Target, a phage regulatory CII family protein from Bilophila wadsworthia: MKEGTPNIGAVCQRLAKHAPSGLSVEQIVYRLGRPYNTLMSELSPLRDTHKFDVNLLIPLMRLAGSTEPLHEMARALGGVYVDFLPVSDAAHPVHG

Starting nanobody, numbered sequentially along the chain: EVQLVESGGGLVQAGGSLRLSCVASGITGNINLMAWYRQPPGNERDWVATILDDDTNYADSVKGRFTVSRDNAKNTLYLQMNSLEPEDTATYYCWDLDRGIWGQGTLVTVSS

Predicted starting complex, target first:
Amino acid sequence: MKEGTPNIGAVCQRLAKHAPSGLSVEQIVYRLGRPYNTLMSELSPLRDTHKFDVNLLIPLMRLAGSTEPLHEMARALGGVYVDFLPVSDAAHPVHG
Amino acid sequence: EVQLVESGGGLVQAGGSLRLSCVASGITGNINLMAWYRQPPGNERDWVATILDDDTNYADSVKGRFTVSRDNAKNTLYLQMNSLEPEDTATYYCWDLDRGIWGQGTLVTVSS
Repeated sequence: MKEGTPNIGAVCQRLAKHAPSGLSVEQIVYRLGRPYNTLMSELSPLRDTHKFDVNLLIPLMRLAGSTEPLHEMARALGGVYVDFLPVSDAAHPVHG
Repeated sequence: EVQLVESGGGLVQAGGSLRLSCVASGITGNINLMAWYRQPPGNERDWVATILDDDTNYADSVKGRFTVSRDNAKNTLYLQMNSLEPEDTATYYCWDLDRGIWGQGTLVTVSS
């Protein structure tokens, strides 16, 4: 992988192992319907022999509770991604 | 249109209990993967608890005091909060991780 191109697989593997959502890697692989060793090989930063299905990217981010891979892709393409937040956050009163 | 609406927040004395509800509307399925987050005043949102099907996970700071549960017949997520402490003061949000949507939050204030 060339310098300056993020390793999205490595980011995803770390998120699967240390999910901000509190889910374990076992719960994540179970919900994805993918064996643990298969998913880890597909996301491995040390191997290029297995290909991760890009259609699992959004489900993985949702299970992990993180959009970090999307932020990294945006930065690599010269842009920025920002999460949408509810209009009624704590900074605005809900009573009129 | 899918929406999450939290309720059940309020003012409670330390040691008290509250039950929060998060009602999902406009969905075409179950709410199987849901989480509670909280945002203390002047701080970022912190993870509280997650439920996936029948499995539950809790932040260490709430383990043993808070219980997350779900009623799919009512499309409602609950957070039972017991032995409340002033440090639990925050706006509590529910999050549907499968659908990527947040609720608008309900304020919990715990007085000493």

All structures and binding effects described here are computed predictions, not measurements.

## Mutant 1

Problem: In the binder's CDR2 loop, Thr50 hydrogen-bonds to the backbone of target Ser21 and touches Leu23, while Leu52 lies against target Gln27 and Arg31. What do the swaps T50I and L52I do?

Solution: The mutant is inferior by the score, so the starting design remains the baseline. No reliable pose emerges, but isoleucine lacks threonine's hydroxyl and probably forfeits the hydrogen bond.

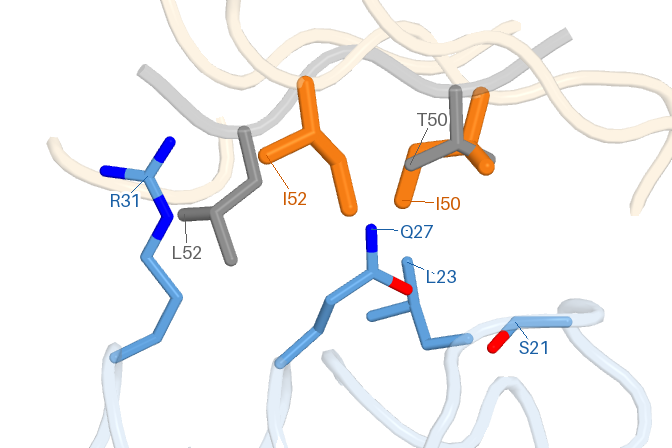
T50I and L52I, with old side chains gray, new ones orange, and target Ser21, Leu23, Gln27 and Arg31 blue. Dashes in these pictures mark polar contacts in a single prediction; the discussion ignores those that don't recur across predictions.

## Mutant 2

Problem: Binder Leu33, in CDR1, touches target Leu23, Arg31 and Leu63. Asn57, in CDR2, meets target Gly22 and hydrogen-bonds to Gln27, and Asp98, in CDR3, forms a salt bridge with target Arg31. How do L33I, N57K and D98N fare?

Solution: The calculation disfavors them and cannot place the binder confidently. Removing the negative charge opposite Arg31 is a plausible cause.

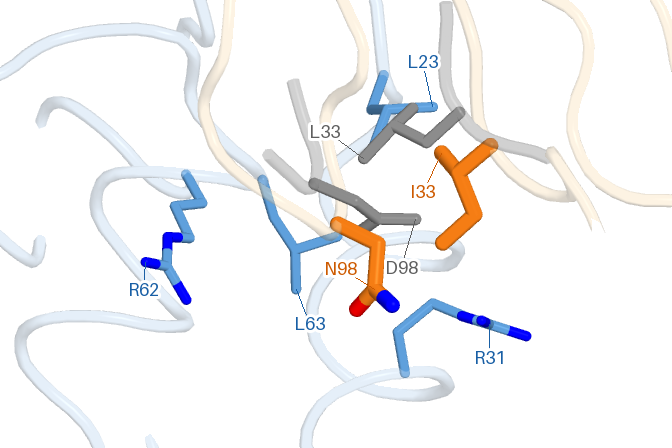
L33I and D98N beside target Leu23, Arg31, Arg62 and Leu63.

## Mutant 3

Problem: Binder Leu52 and Asp98 both contact target Arg31. What follows from L52V with D98T?

Solution: The pair is predicted to be damaging. The new contacts are uncertain, though valine has less reach and threonine cannot form a salt bridge.

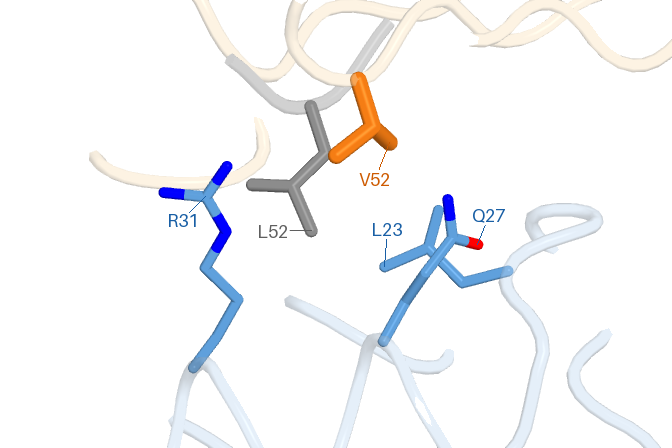
L52V with target Leu23, Gln27 and Arg31.

## Mutant 4

Problem: What if N57L and D98W replace the binder's polar partners for target Gln27 and Arg31?

Solution: This mutant scores as inferior and has no dependable pose. Added hydrophobic surface apparently cannot replace the hydrogen bond and charge pair.

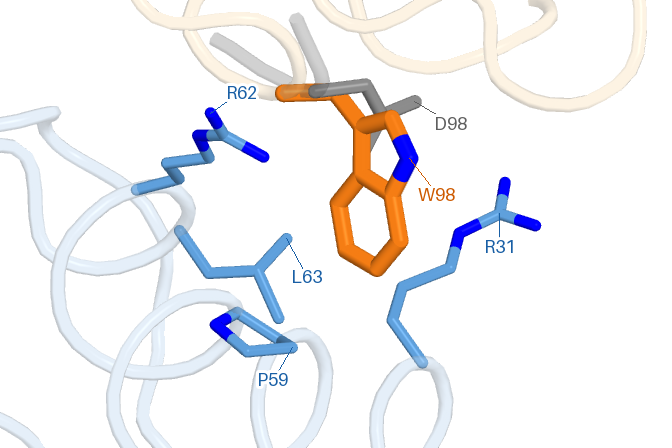
D98W near target Arg31, Pro59, Arg62 and Leu63.

## Mutant 5

Problem: Binder Leu33 rests against target Leu23, Arg31 and Leu63, whereas Asp55 only grazes target Gln27. What is the effect of L33N and D55S?

Solution: The swaps are disfavored by the calculation. The geometry is unresolved, but polar asparagine may be a poor neighbor for two leucines.

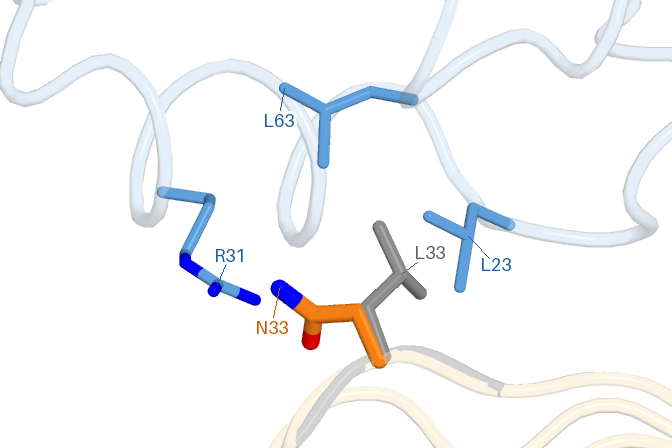
L33N overlaid on the baseline pose, with target Leu23, Arg31 and Leu63.

## Mutant 6

Problem: Three binder leucines together cover target Leu23, Gln27, Arg31 and Leu63. How does replacing them through L33K, L52Y and L97F turn out?

Solution: The combination is predicted to be damaging and yields no trustworthy pose. Lysine might repel target Arg31, but its effect cannot be separated from that of the two rings.

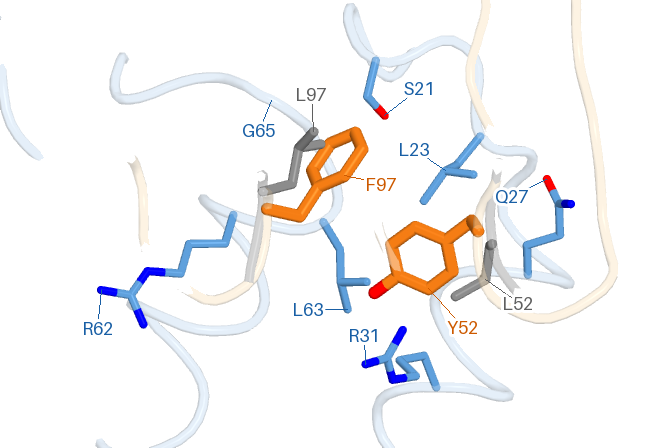
L52Y and L97F overlaid on the baseline pose, with target residues including Leu23, Gln27, Arg31 and Leu63.

## Mutant 7

Problem: In the binder's CDR3, Leu97 contacts target Leu63, and Gly100 just brushes target Arg62. What comes of L97I and G100W?

Solution: The mutant is superior by the score and becomes the baseline. The binder shifts, and its Trp100 lies against target Met61, Arg62, Gly65 and Thr67, while Ile97 only skims target Ser21, Arg62 and Leu63. The gain probably comes from placing a broad ring where there was no side chain.

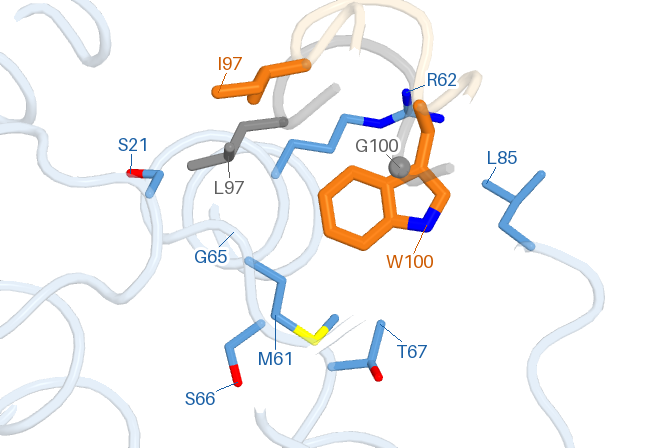
G100W and L97I among target residues including Ser21, Met61, Arg62, Gly65 and Thr67.

## Mutant 8

Problem: Binder Leu33 now touches target Leu23, and Leu52 spans target Leu23, Gln27 and Arg31. Where do L33F and L52P leave the design?

Solution: It is far inferior by the score, with no reliable pose. Phenylalanine may crowd the interface, and proline may distort CDR2.

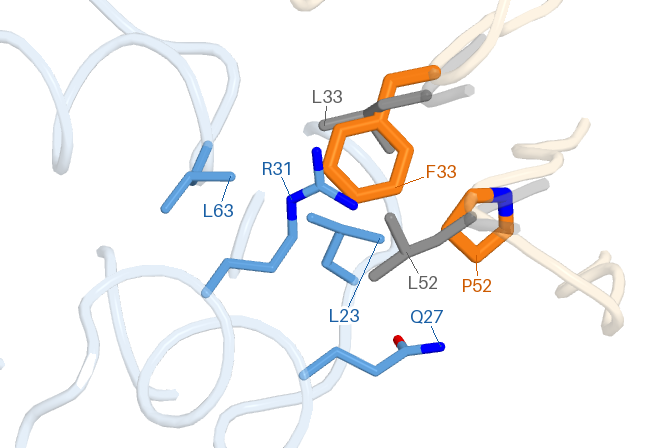
L33F and L52P with target Leu23, Gln27, Arg31 and Leu63.

## Mutant 9

Problem: Binder Leu33 meets target Leu23, and Ile97 lightly touches target Ser21, Arg62 and Leu63. What happens with L33M and I97W?

Solution: The calculation strongly disfavors them. The binder's placement is uncertain, but tryptophan could be too bulky here, since light contact need not mean spare room.

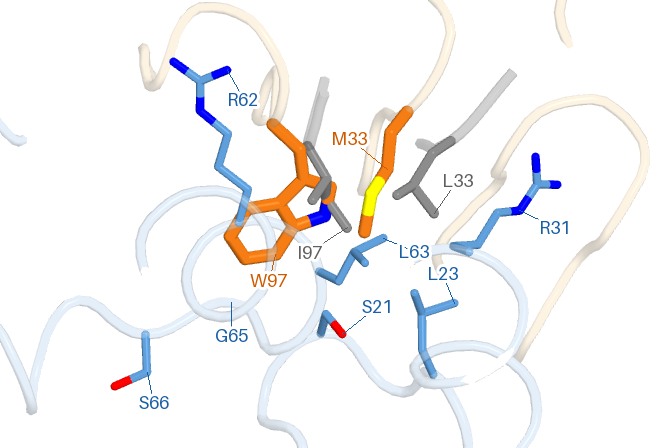
L33M and I97W near target residues including Ser21, Leu23, Arg62 and Leu63.

## Mutant 10

Problem: Binder Asn57 hydrogen-bonds to target Gln27, and Trp95, in CDR3, rests on target Gly65. How do N57Q and W95S compare with the baseline?

Solution: They are predicted to be damaging. Gln57 touches target Gly22 without the Gln27 bond, Ser95 makes no lasting contact, and binder Trp100 loses target Met61. Any of these losses could contribute.

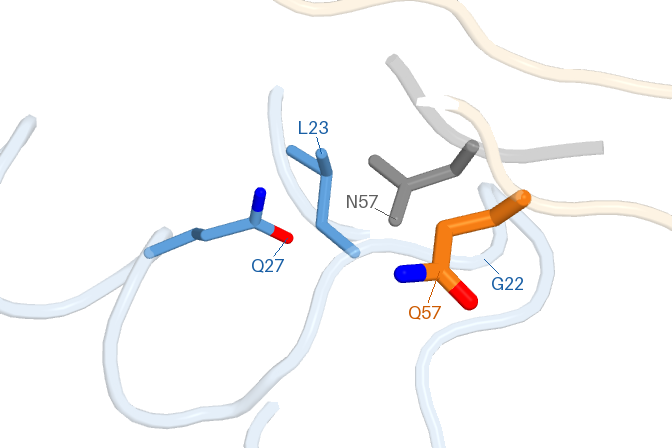
N57Q beside target Gly22, Leu23 and Gln27.

## Mutant 11

Problem: Binder Leu33 contacts target Leu23, while Asp98 pairs with target Arg31 and makes a backbone hydrogen bond to target Arg62. What do L33K and D98Y bring?

Solution: The mutant is heavily disfavored by the calculation and lacks a credible pose. Removing an acid while adding a base probably makes this surface unwelcoming to Arg31.

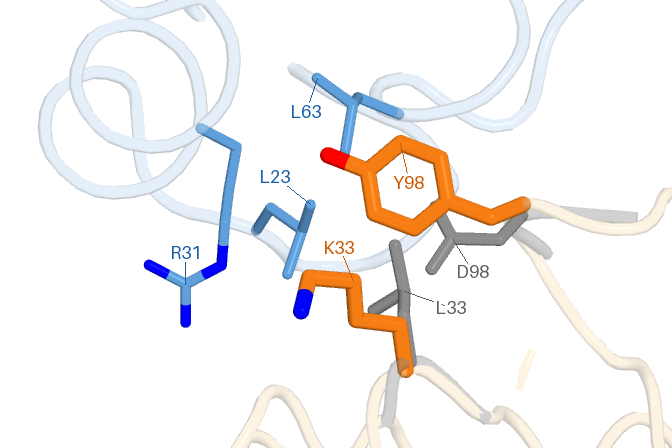
L33K and D98Y with target Leu23, Arg31 and Leu63.

## Mutant 12

Problem: Binder Leu52 covers target Leu23, Gln27 and Arg31, Trp95 meets target Gly65, and Ile97 skims target Ser21, Arg62 and Leu63. What results from L52F, W95F and the reversion I97L?

Solution: The trio is predicted to be advantageous and is carried forward. Phe52 keeps the leucine's partners and adds target Tyr30. Phe95 has no persistent contact, and Leu97 touches the target only lightly. The wider reach of Phe52 is a likely contributor, though no mutant isolates it.

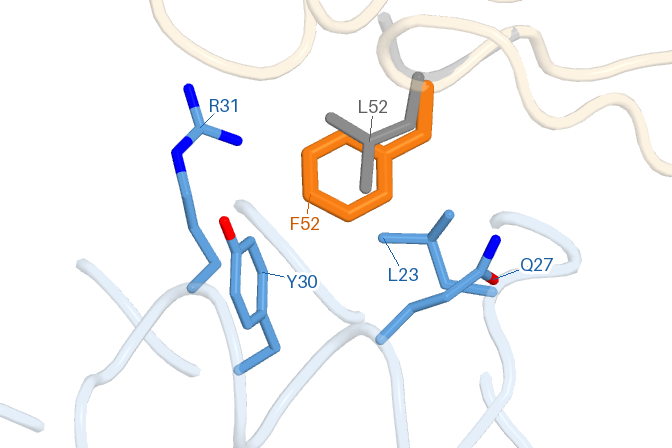
L52F against target Leu23, Gln27, Tyr30 and Arg31.

## Mutant 13

Problem: Binder Leu33 still touches target Leu23, and Asp53, in CDR2, has no consistent target partner. How do L33V and D53L perform?

Solution: The calculation favors the pair, and both join the baseline. Val33 rests against target Arg31, and Leu53 grazes target Tyr30 and Arg31. Binder Thr50 gains packing with target Leu23, as does Leu97 with target Ser21 and Leu63. Meanwhile, binder Asn57 loses its packing against target Gly22, and Asp98 its backbone bond to target Arg62. The smaller valine may let its neighbors settle closer, but either swap could be responsible.

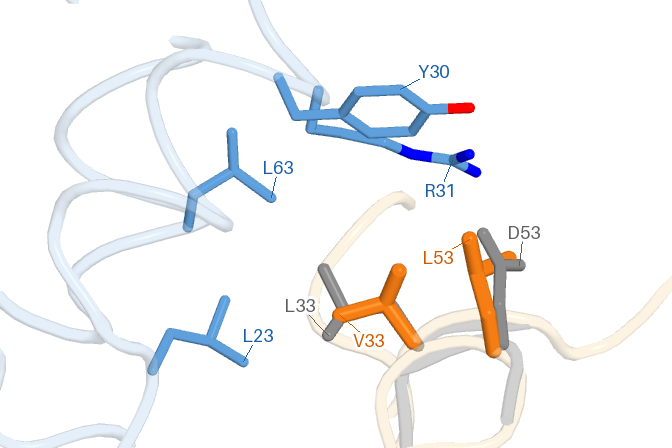
L33V and D53L with target Leu23, Tyr30, Arg31 and Leu63.

## Mutant 14

Problem: Binder Asp55 now hydrogen-bonds to target Gln27, and Asp98 retains its salt bridge to target Arg31. What about D55N with D98W?

Solution: These swaps are predicted to be severely damaging, and no clear pose emerges. Loss of the salt bridge is a likely reason, as every mutant that replaces Asp98 scores below its baseline.

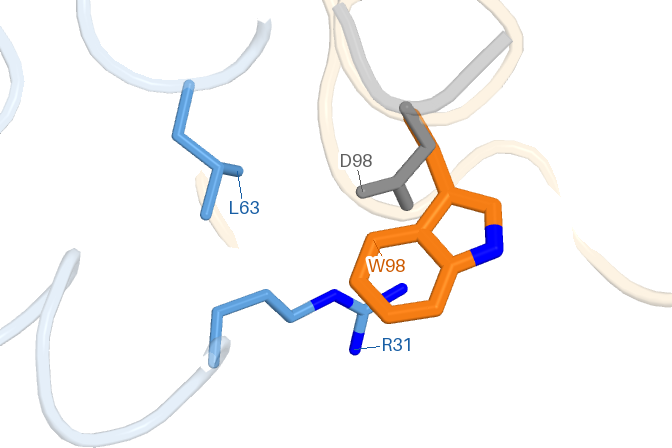
D98W overlaid on the baseline pose, with target Arg31 and Leu63.

## Mutant 15

Problem: Binder Phe52 spans target Leu23, Gln27, Tyr30 and Arg31, and Trp100 covers target Arg62, Gly65 and Thr67. What do F52I and W100L change?

Solution: By the score, the mutant is far inferior. Its contacts cannot be assigned confidently, but smaller aliphatic side chains probably cover both patches less well than the rings.

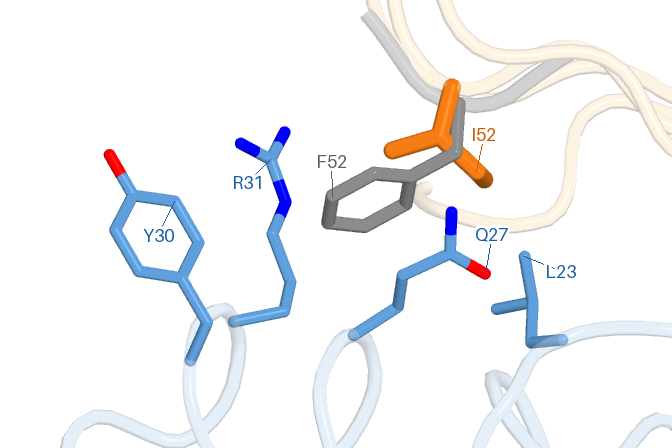
F52I overlaid on the baseline pose, with target Leu23, Gln27, Tyr30 and Arg31.

## Mutant 16

Problem: Binder Asn57 now hydrogen-bonds to the backbone of target Gly22, and Trp100 lies across target Arg62, Gly65 and Thr67. How does the design respond to N57K and W100G?

Solution: The calculation disfavors the mutant, so the baseline stands. The pose moves, Lys57 hydrogen-bonds to target Gln27, and Gly100 scarcely reaches target Arg62. Binder Leu97 loses its packing against target Ser21, as does Trp102 against target Leu85. The new bond seemingly cannot offset the missing ring.

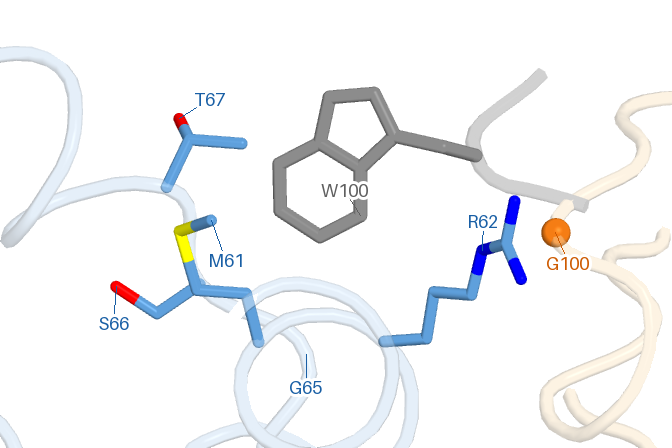
W100G with target Met61, Arg62, Gly65, Ser66 and Thr67.

## What the target asks of a binder

Mutant 13 is the best design overall, carrying L33V, L52F, D53L, W95F and G100W: EVQLVESGGGLVQAGGSLRLSCVASGITGNINVMAWYRQPPGNERDWVATIFLDDTNYADSVKGRFTVSRDNAKNTLYLQMNSLEPEDTATYYCFDLDRWIWGQGTLVTVSS

It is far superior to the start by the score, and its interface is predicted with moderate confidence.

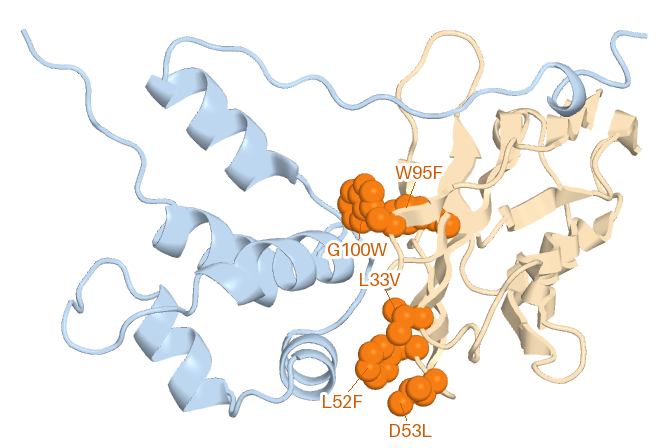
The final complex, with the target pale blue, the binder pale orange and side chains that differ from the start as orange spheres.

Every mutant combines swaps, so preferences at single positions are inferred. The predictions favor two aromatic anchors on the binder: Phe52 against target Leu23 and the helix bearing Gln27, Tyr30 and Arg31, and Trp100 across target Arg62, Gly65 and Thr67. They also favor keeping binder Asp98 paired with target Arg31, with compact Val33 alongside and an aliphatic residue at binder position 97 near target Leu63.

Small polar binder residues supply modelled hydrogen bonds: Thr50 and Asn57 to the target backbone at Ser21 and Gly22, and Asp55 to target Gln27. The framework, which no swap tests, adds Trp47 at target Ser21 and Gly22, and Arg45, Trp102 and Gln104 along target Leu85, Pro86 and Ser88.

On the binder, the predictions argue against removing the charge at 98, exchanging the rings at 52 and 100 for smaller side chains, placing polar or large residues at 33, and putting aromatic bulk at 97.